# Mutating a nanobody against CutC

The target was CutC, a PF03932 family protein from Bacteroidota.

Target sequence: MSANQILTEIAVFTPESALTAAAAGANRIELCSGYAEGGLSPSAATIQYVKTKVNIPVHVMIRPRTGDFVYSETEKEIILQDIAFCKSAGVEGVVLGALSPHGGIDKEFTARAVKEAHPMEVTFHRAFDLCSDLSGALEDLITCGVKRVLTSGGKPTVILGEKEIAELVDQAADRIIILPGGGIQADTITAFIKNTGVKEIHFSAKRLIKGKAKEKKGIKLTAEGEVSDYTWYECDGEKVKAMREVLSEVELLNL

Starting nanobody, numbered sequentially along the chain: EVQLVESGGGLVQPGGSLRLSCAASGFTISDYLMHWVRQAPGKGLEWIGRINRSGIPYYAPSLKSLVTISRDNSKNTLYLQMNSLRAEDTATYYCVRVDYGEGGRLNFHWGQGTTVTVSS

A model of the two together, with the target as the first chain:
């Protein structure tokens, strides 16, 4: 119907956030756990719950650990089993990324993962940005049958990688979807879309939640970083709605 | 049946002001995100601004000091006030309703447009 719509994928790290993002008008969910770790595989119960409660496509992060993306045979087996579980749960896609030790795509494993995922779509996540040759890596992902690549153009943010993302869109020639993610901002996104030609965007929309528990001083259960034993992030539905309003400026002009 | 009818266009001298109206029927205007868009002769569409369901307007940066979007919910009507008009403001002006469809999909309902000519 509206072929000119910019699709939004919202990264969420709790089941409540998935419900919030869907209610606020997101087009797709990237369901993760491990906010502080940058996204890990969520629990089976979380996957099943969210799939039964939202009416939009759910794509599940499959990432068994922190650290690099050069996986052992044991870890590859776990990734394949998690893919099979997601398929049995009826989710629409999975998000993964596996690299060779030499700065490229692990082509053999990526092709195996895409085959195991079928008919689910596969998105290759920002491990792509770590490749030494993004142009060559893009062709490798196309050959493997990957549907989408999540990228900031090999730069810390999409704004810094705008030129590289535009070049990847041109190279892709609609064979693979270039999904920008990393530092998406409402005040710059319309120009970014016009300059790059992307059709989908990936962002998080977060607000800090202070829990109800009385804080006990002197005990810390979490590792270092910004994470607290008493606070966490949830999806901010108002930020999702605000982004959708901004995107409508571009969408109505693409008639 | 959803209808949007723009009016208030016409000939105006440079430096003048004009208020355009968009009368809505078949729906309650305050339930929807609404846009104003214009198209100068031989040019592409240009976004002017929007007003959200809470009544908060937003404008294209180049037009922010020159236009005001408002609505009168009792008359189910959207307005565009334009000041300090110049020849480049000559265009057909449209109001547009945003429809939220299945799966977060957006559709647009356009009015017929009203023509503004800025000329000495």
């Amino acid at each position: 119907m509206s072929a000119n719509q910019i699709l939004t994928e919202i990264a969420v790290f709790t089941p409540e956030s998935a419900l919030t993002a869907a209610a606020a008008g997101a087009n797709r969910i990237e369901l993760c756990s491990g906010y502080a770790e940058g996204g890990l595989s969520p629990s089976a119960a979380t996957i099943q719950y969210v799939k039964t409660k939202v009416n939009i496509p759910v794509h599940v992060m499959i990432r068994p650990r922190t650290g690099d993306f050069v996986y052992s045979e044991t870890e590859k087996e776990i990734i394949l089993q998690d893919i099979a579980f997601c398929k049995s749960a009826g989710v629409e896609g999975v998000v993964l990324g596996a690299l060779s030790p030499h700065g490229g795509i692990d082509k053999e494993f990526t092709a195996r993962a895409v085959k195991e995922a079928h008919p689910m779509e596969v998105t290759f996540h920002r491990a792509f940005d770590l490749c030494s040759d993004l142009s060559g890596a893009l062709e490798d992902l196309i050959t493997c049958g990957v549907k989408r690549v999540l990228t900031s153009g090999g730069k810390p943010t999409v704004i810094l990688g705008e030129k590289e993302i535009a070049e990847l869109v041109d190279q892709a020639a609609d064979r693979i979807i270039i999904l920008p993610g990393g530092g998406i901002q409402a005040d710059t996104i319309t120009a970014f879309i016009k300059n790059t030609g992307v059709k989908e965007i990936h962002f998080s929309a977060k607000r800090l939640i202070k829990g109800k528990a009385k804080e006990k001083k002197g005990i810390k259960l979490t590792a270092e970083g910004e994470v607290s034993d008493y606070t966490w992030y949830e999806c901010d539905g108002e930020k999702v709605k605000a982004m959708r309003e901004v995107l409508s400026e571009v969408e109505l002009l693409n008639l | 049946e959803v209808q949007l009818v723009e009016s208030g266009g016409g000939l105006v001298q440079p430096g003048g002001s004009l208020r355009l109206s968009c009368a809505a029927s078949g729906f309650t205007i305050s339930d929807y995100l609404m846009h104003w868009v214009r198209q100068a002769p031989g040019k592409g569409l240009e976004w002017i601004g929007r007003i959200n369901r809470s009544g908060i307007p937003y404008y294209a940066p180049s037009l922010k000091s020159l236009v005001t979007i408002s609505r009168d919910n009792s008359k189910n009507t959207l307005y565009l006030q334009m000041n300090s008009l110049r020849a480049e403001d000559t265009a057909t002006y449209y109001c547009v309703r945003v429809d939220y469809g299945e799966g977060g999909r957006l559709n647009f309902h356009w009015g017929q447009g009203t023509t503004v000519t800025v000329s000495s």

All structures and outcomes described here were predicted by computer, and none was measured in an experiment.

## Arg50 to Asn

Changing the nanobody's Arg50 to Asn, in CDR2, was predicted to impair binding severely. Arginine had formed salt bridges with the target's helical residues Glu245 and Glu249 and rested against Val246. The mutant could not be placed reliably on the target, plausibly because a short, neutral side chain could not replace that charge pairing. The starting sequence remained the working design.

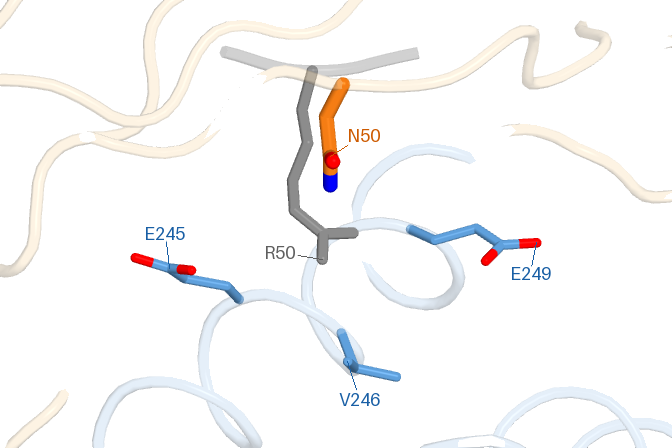
Arg50 to Asn, with the old side chain in gray, the new one in orange, and target residues Glu245, Val246 and Glu249 in blue. Each close-up shows one of several predicted models, with close polar atoms joined by dashes; a bond that most other predictions lack is treated as absent in the text.

## Tyr100 to Phe

In CDR3, Tyr100 to Phe improved predicted binding and was carried forward. Tyrosine had only grazed the target's Arg244, whereas phenylalanine lay against both Arg244 and Glu245. Removing the hydroxyl may have let the ring settle onto their hydrocarbon stems. The gain came even though the nanobody's Arg50 lost its salt bridge to Glu245.

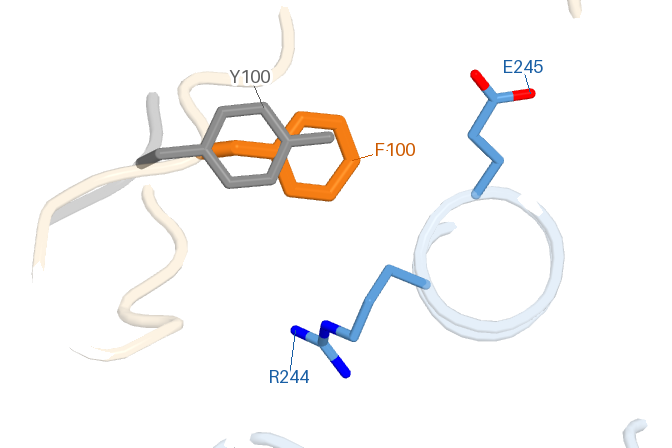
Tyr100 to Phe beside target residues Arg244 and Glu245.

## Arg53 to Tyr and Leu106 to Val

Together, Arg53 to Tyr in CDR2 and Leu106 to Val in CDR3 were predicted to improve binding, and both entered the working design. Arg53 had lacked a stable partner, and tyrosine merely brushed the target's Glu245. Valine kept leucine's backbone hydrogen bond and packing with target Gln5 but gave up contact with Glu251. Meanwhile, the nanobody's Arg50 regained its bridge to Glu245. Neither mutation could be credited separately.

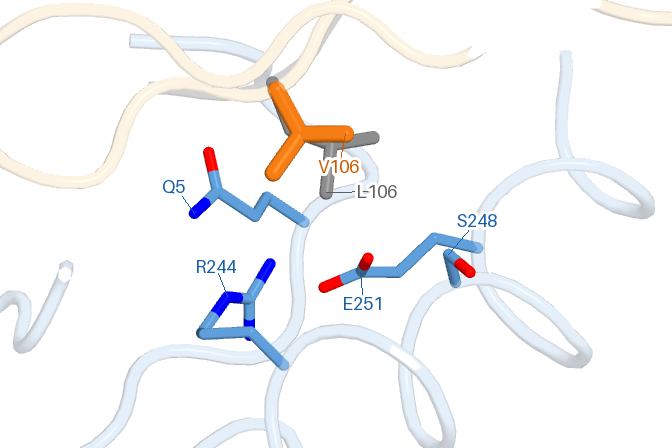
Leu106 to Val with target residues Gln5, Arg244, Ser248 and Glu251.

## Val106 to Ser

Val106 to Ser left predicted binding essentially unchanged. Serine exchanged valine's contacts with target Gln5 for hydrogen bonds to Arg244 and Glu251 on the target helix. Its hydroxyl suited those charged neighbors, but the trade appeared to be even, and valine stayed.

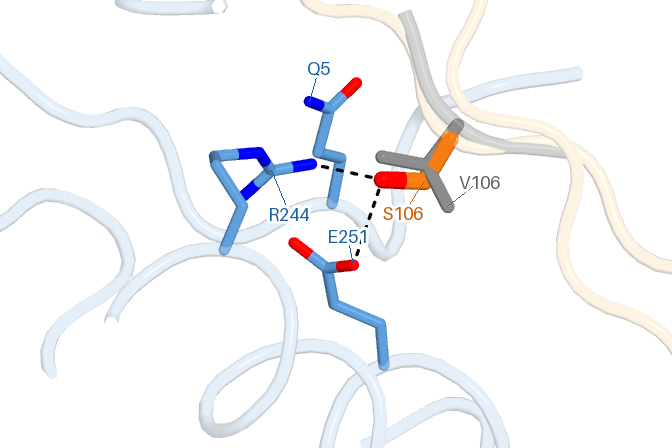
Val106 to Ser among target residues Gln5, Arg244 and Glu251.

## Leu33 to Ser and Gly103 to Ile

Pairing Leu33 to Ser in CDR1 with Gly103 to Ile in CDR3 sharply impaired modelled binding. Serine retained little of leucine's contact with target Glu245. Isoleucine reached the target's Ile56, but glycine's backbone hydrogen bond to target Asn27 disappeared. The nanobody's His35 and Phe108 also stopped packing against target Ser248. Either mutation, or both, could have been responsible, and neither was kept.

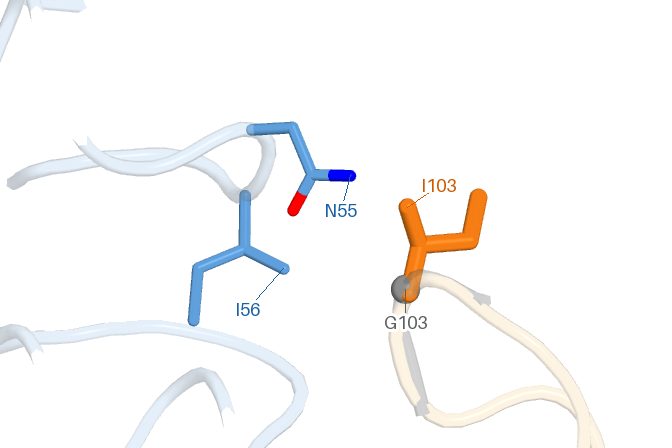
Gly103 to Ile near target residues Asn55 and Ile56.

## Phe108 to Gly

A large loss of binding was predicted for Phe108 to Gly, in CDR3. The ring had nestled among Ser248, Glu251, Leu252 and Leu255 at the target's C-terminal end, while glycine scarcely reached the leucines. The nanobody's Val96 and Val98 picked up contact with Leu252, but apparently could not make up for so much missing hydrophobic surface.

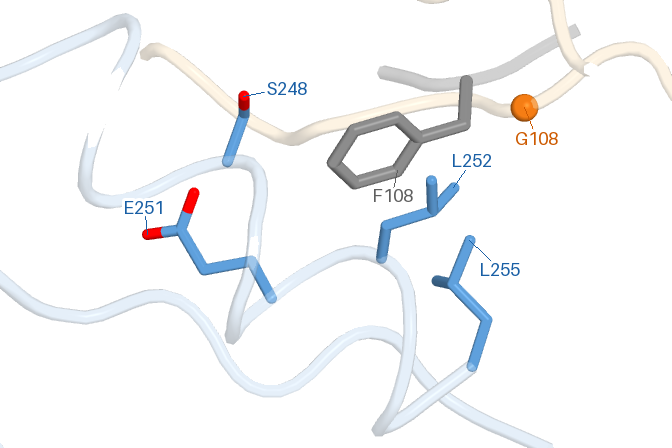
Phe108 to Gly with target residues Ser248, Glu251, Leu252 and Leu255.

## Phe100 to Ile

Phe100 to Ile made no appreciable difference to predicted binding. Isoleucine leaned on target Arg244 as phenylalanine had, suggesting that a bulky nonpolar side chain could serve here without being aromatic. The working design kept phenylalanine.

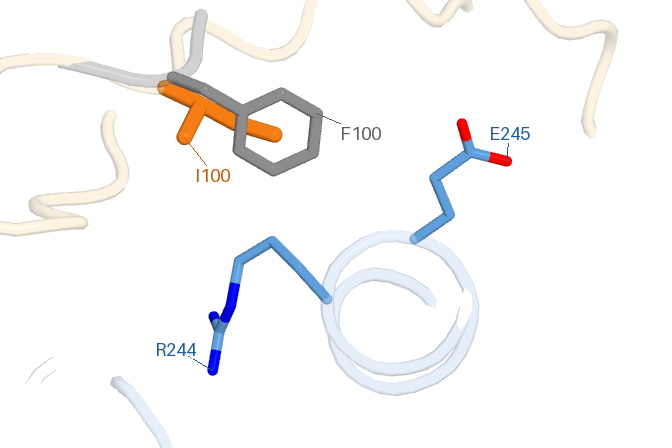
Phe100 to Ile beside target residues Arg244 and Glu245.

## Phe108 to Val

Mutating Phe108 to Val was predicted to impair binding greatly. Valine still touched the target's Leu252 and Leu255 but fell short of Ser248 and Glu251, and the nanobody's Val37 lost contact with Leu252. Hydrophobic character alone seemed insufficient without the reach of the ring.

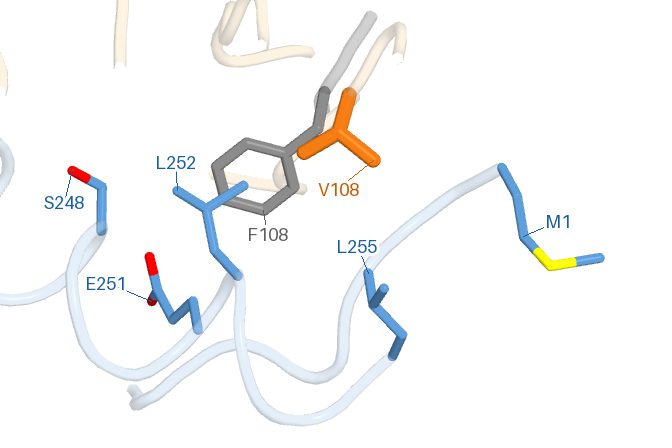
Phe108 to Val with target residues Met1, Ser248, Glu251, Leu252 and Leu255.

## Arg50 to Ser

Predicted binding weakened with Arg50 to Ser. Serine made no lasting contact with the target, forfeiting arginine's salt bridges to Glu245 and Glu249 and its packing against Val246. The penalty was smaller than with asparagine, but both mutants suggested that this acidic patch favored a long, positively charged partner.

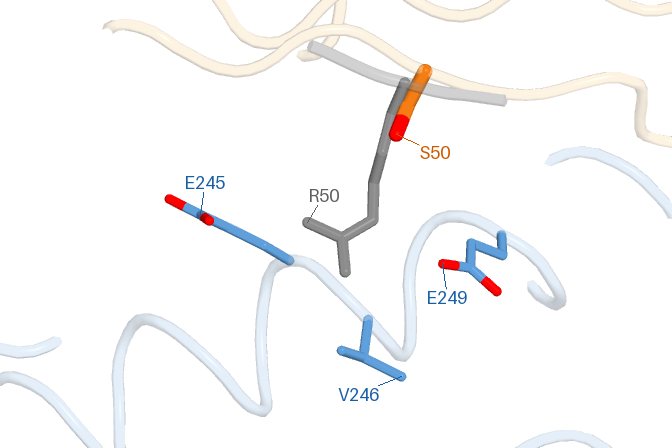
Arg50 to Ser opposite target residues Glu245, Val246 and Glu249.

## Tyr53 to Asp

Tyr53 to Asp was predicted to improve binding, and this mutant became the working design. Where tyrosine had skimmed target Glu245, aspartate put another negative charge close by, which would ordinarily be unfavorable. Its own contacts therefore did not explain the result. The neighboring nanobody residue Asn52 did gain a hydrogen bond to Glu245, so the benefit may have been indirect.

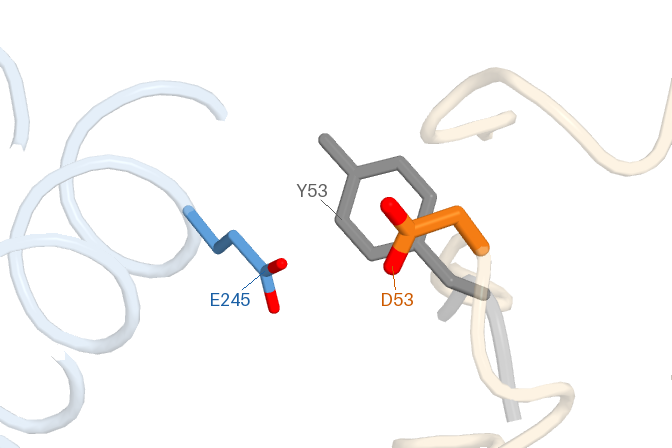
Tyr53 to Asp next to target residue Glu245.

## Gly104 to Leu

In CDR3, Gly104 to Leu impaired computed binding. Glycine's backbone had hydrogen bonded to Gln5 and Asn27 in the target's loops. Leucine bonded backbone to backbone with Gln5 and touched target Leu7, but the nanobody shifted. Its Gly103 and Val106 lost their backbone hydrogen bonds, and Arg50 lost its bridge to target Glu245. Making room for a side chain probably cost more than the new packing returned.

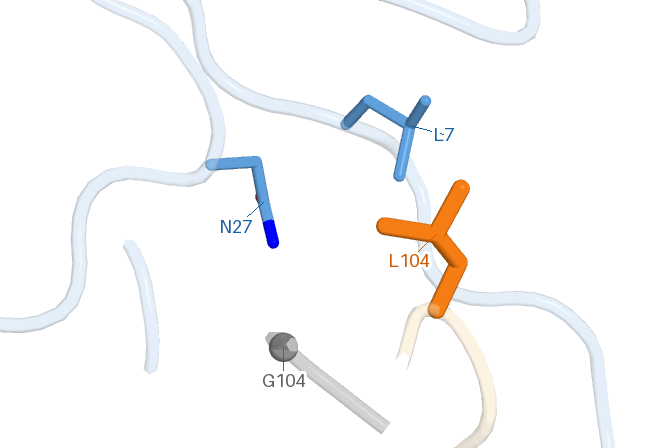
Gly104 to Leu near target residues Leu7 and Asn27, with the old binder overlaid on the new pose.

## Val106 to Pro

Val106 to Pro was also predicted to impair binding. Proline contacted target Gln5 and Glu251 but, having no amide hydrogen, could not donate a backbone hydrogen bond, and valine's bond to Gln5 vanished. Serine had lost that bond harmlessly while gaining others. Proline gained none, and the nanobody's Gly104 let go of target Asn27, which may account for the difference.

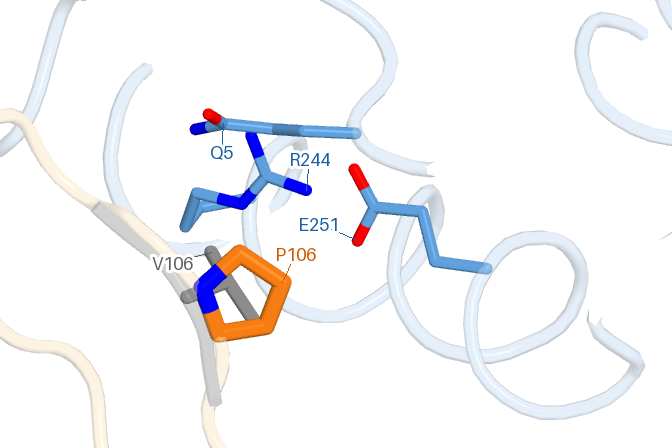
Val106 to Pro among target residues Gln5, Arg244 and Glu251.

## Gly103 to Gln

With Gly103 to Gln, predicted binding held about level. Glutamine gave up glycine's backbone hydrogen bond to target Asn27, instead bonding to the backbone of target Asn55 and lying against Asn55 and Ile56. The new loop contacts seemed to offset the loss, and glycine was retained.

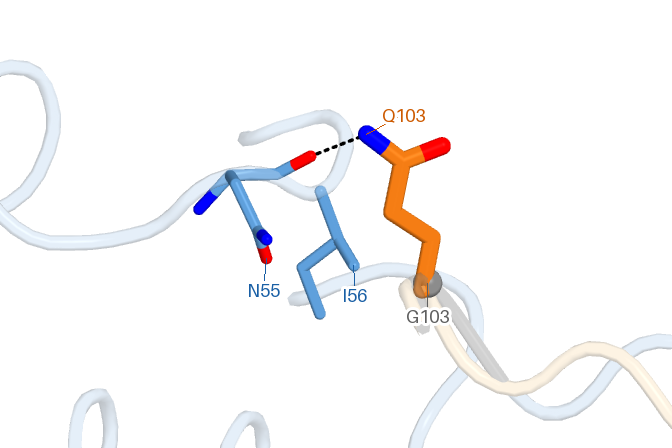
Gly103 to Gln beside target residues Asn55 and Ile56.

## Asn52 to Glu and Phe108 to Thr

The mutant combining Asn52 to Glu with Phe108 to Thr was predicted to bind far more weakly. No dependable model of the complex emerged. Glutamate may have replaced asparagine's hydrogen bond to target Glu245 with repulsion, and threonine was probably too small to cover the ring's site around target Leu252. Their effects could not be separated.

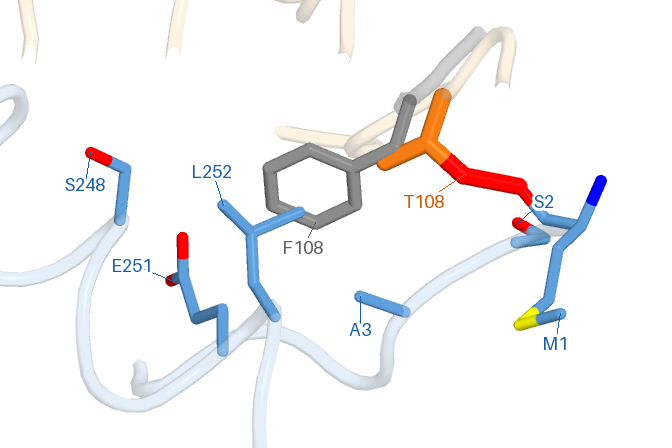
Phe108 to Thr with target residues Met1, Ser2, Ala3, Ser248, Glu251 and Leu252.

## Gly104 to Ile

Gly104 to Ile badly impaired predicted binding. Like leucine, isoleucine bonded to the backbone of target Gln5 and met Leu7 while losing Asn27. The nanobody's Gly103 and Val106 again lost their backbone hydrogen bonds, reinforcing the idea that bulk here disturbed the loop. A new salt bridge from nanobody Asp53 to target Lys241 did not rescue the mutant.

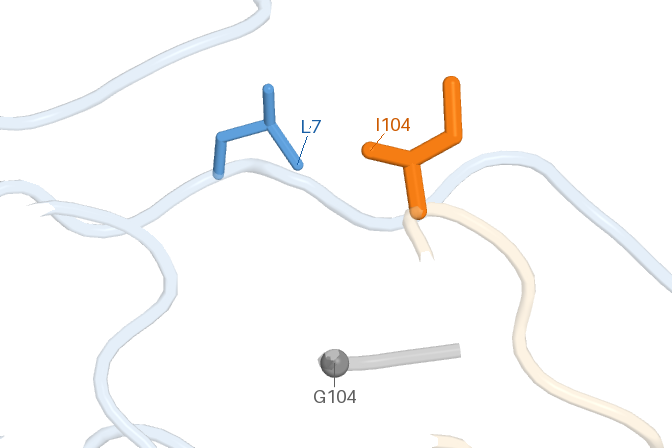
Gly104 to Ile near target residue Leu7, with the old binder overlaid on the new pose.

## Val106 to Lys

Little change in binding was predicted for Val106 to Lys. Lysine preserved valine's contacts with target Gln5, ran alongside Arg244 and formed a salt bridge with Glu251. However, the nanobody's Gly104 lost its hydrogen bond to Gln5, perhaps cancelling the gain. Valine remained in the working design.

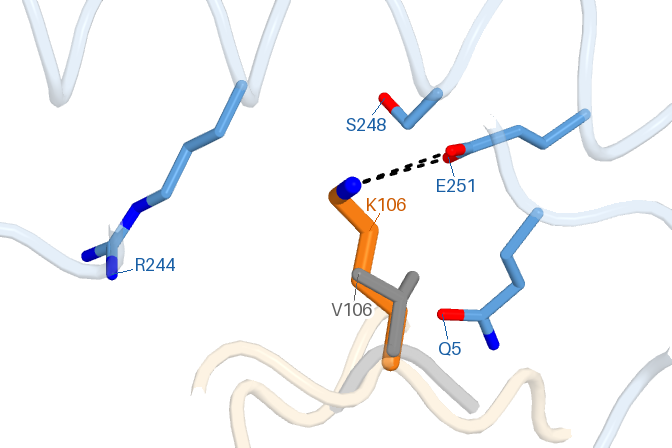
Val106 to Lys with target residues Gln5, Arg244, Ser248 and Glu251.

## Gly103 to Ser and Phe108 to Asn

Gly103 to Ser together with Phe108 to Asn was predicted to impair binding. Serine lost glycine's hydrogen bond to target Asn27 and made only glancing contact with the nearby loops. Asparagine still touched target Leu252 but no longer Ser248 or Glu251. The earlier single mutants made the missing ring a likely contributor, though this pair did not isolate it.

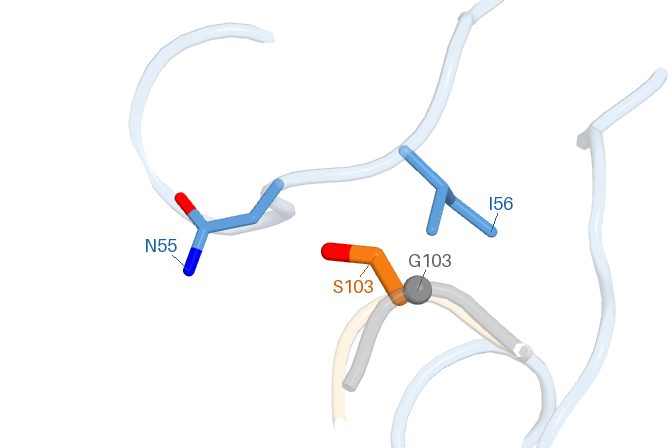
Gly103 to Ser near target residues Asn55 and Ile56.

## The best design

The best design carried Arg53 to Asp, Tyr100 to Phe and Leu106 to Val relative to the start. It was predicted to bind far better than the starting nanobody, with a confidently modelled interface.

Final sequence: EVQLVESGGGLVQPGGSLRLSCAASGFTISDYLMHWVRQAPGKGLEWIGRINDSGIPYYAPSLKSLVTISRDNSKNTLYLQMNSLRAEDTATYYCVRVDFGEGGRVNFHWGQGTTVTVSS

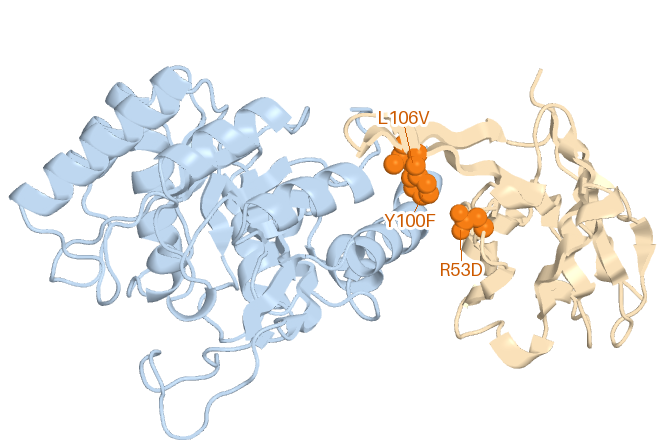
The final complex, with the target in pale blue, the nanobody in pale orange and the side chains that differ from the start as orange spheres.

## What CutC wanted from a binder

The predictions favored a nanobody that held the target's C-terminal helix through both charge and hydrophobic packing. Its Arg50 supplied a long, positive side chain for target Glu245 and Glu249, and its Phe108 a large ring for Ser248, Glu251 and Leu252. The nanobody's Leu33, His35, Val37, Leu45, Trp47 and Trp110 also lined this helix, though none was varied alone.

In CDR3, the models preferred nonpolar Phe or Ile at position 100 and glycine at 104, whose backbone met target Gln5 and Asn27. Position 106 accepted Val, Ser or Lys, and 103 accepted Gly or Gln. In CDR2, Asp was favored at 53, possibly through Asn52.

The changes to avoid, on these predictions, were short neutral residues at 50, smaller side chains at 108, bulky ones at 104 and proline at 106. New CDR3 contacts brought no predicted advantage when they came at the expense of the loop's existing backbone hydrogen bonds.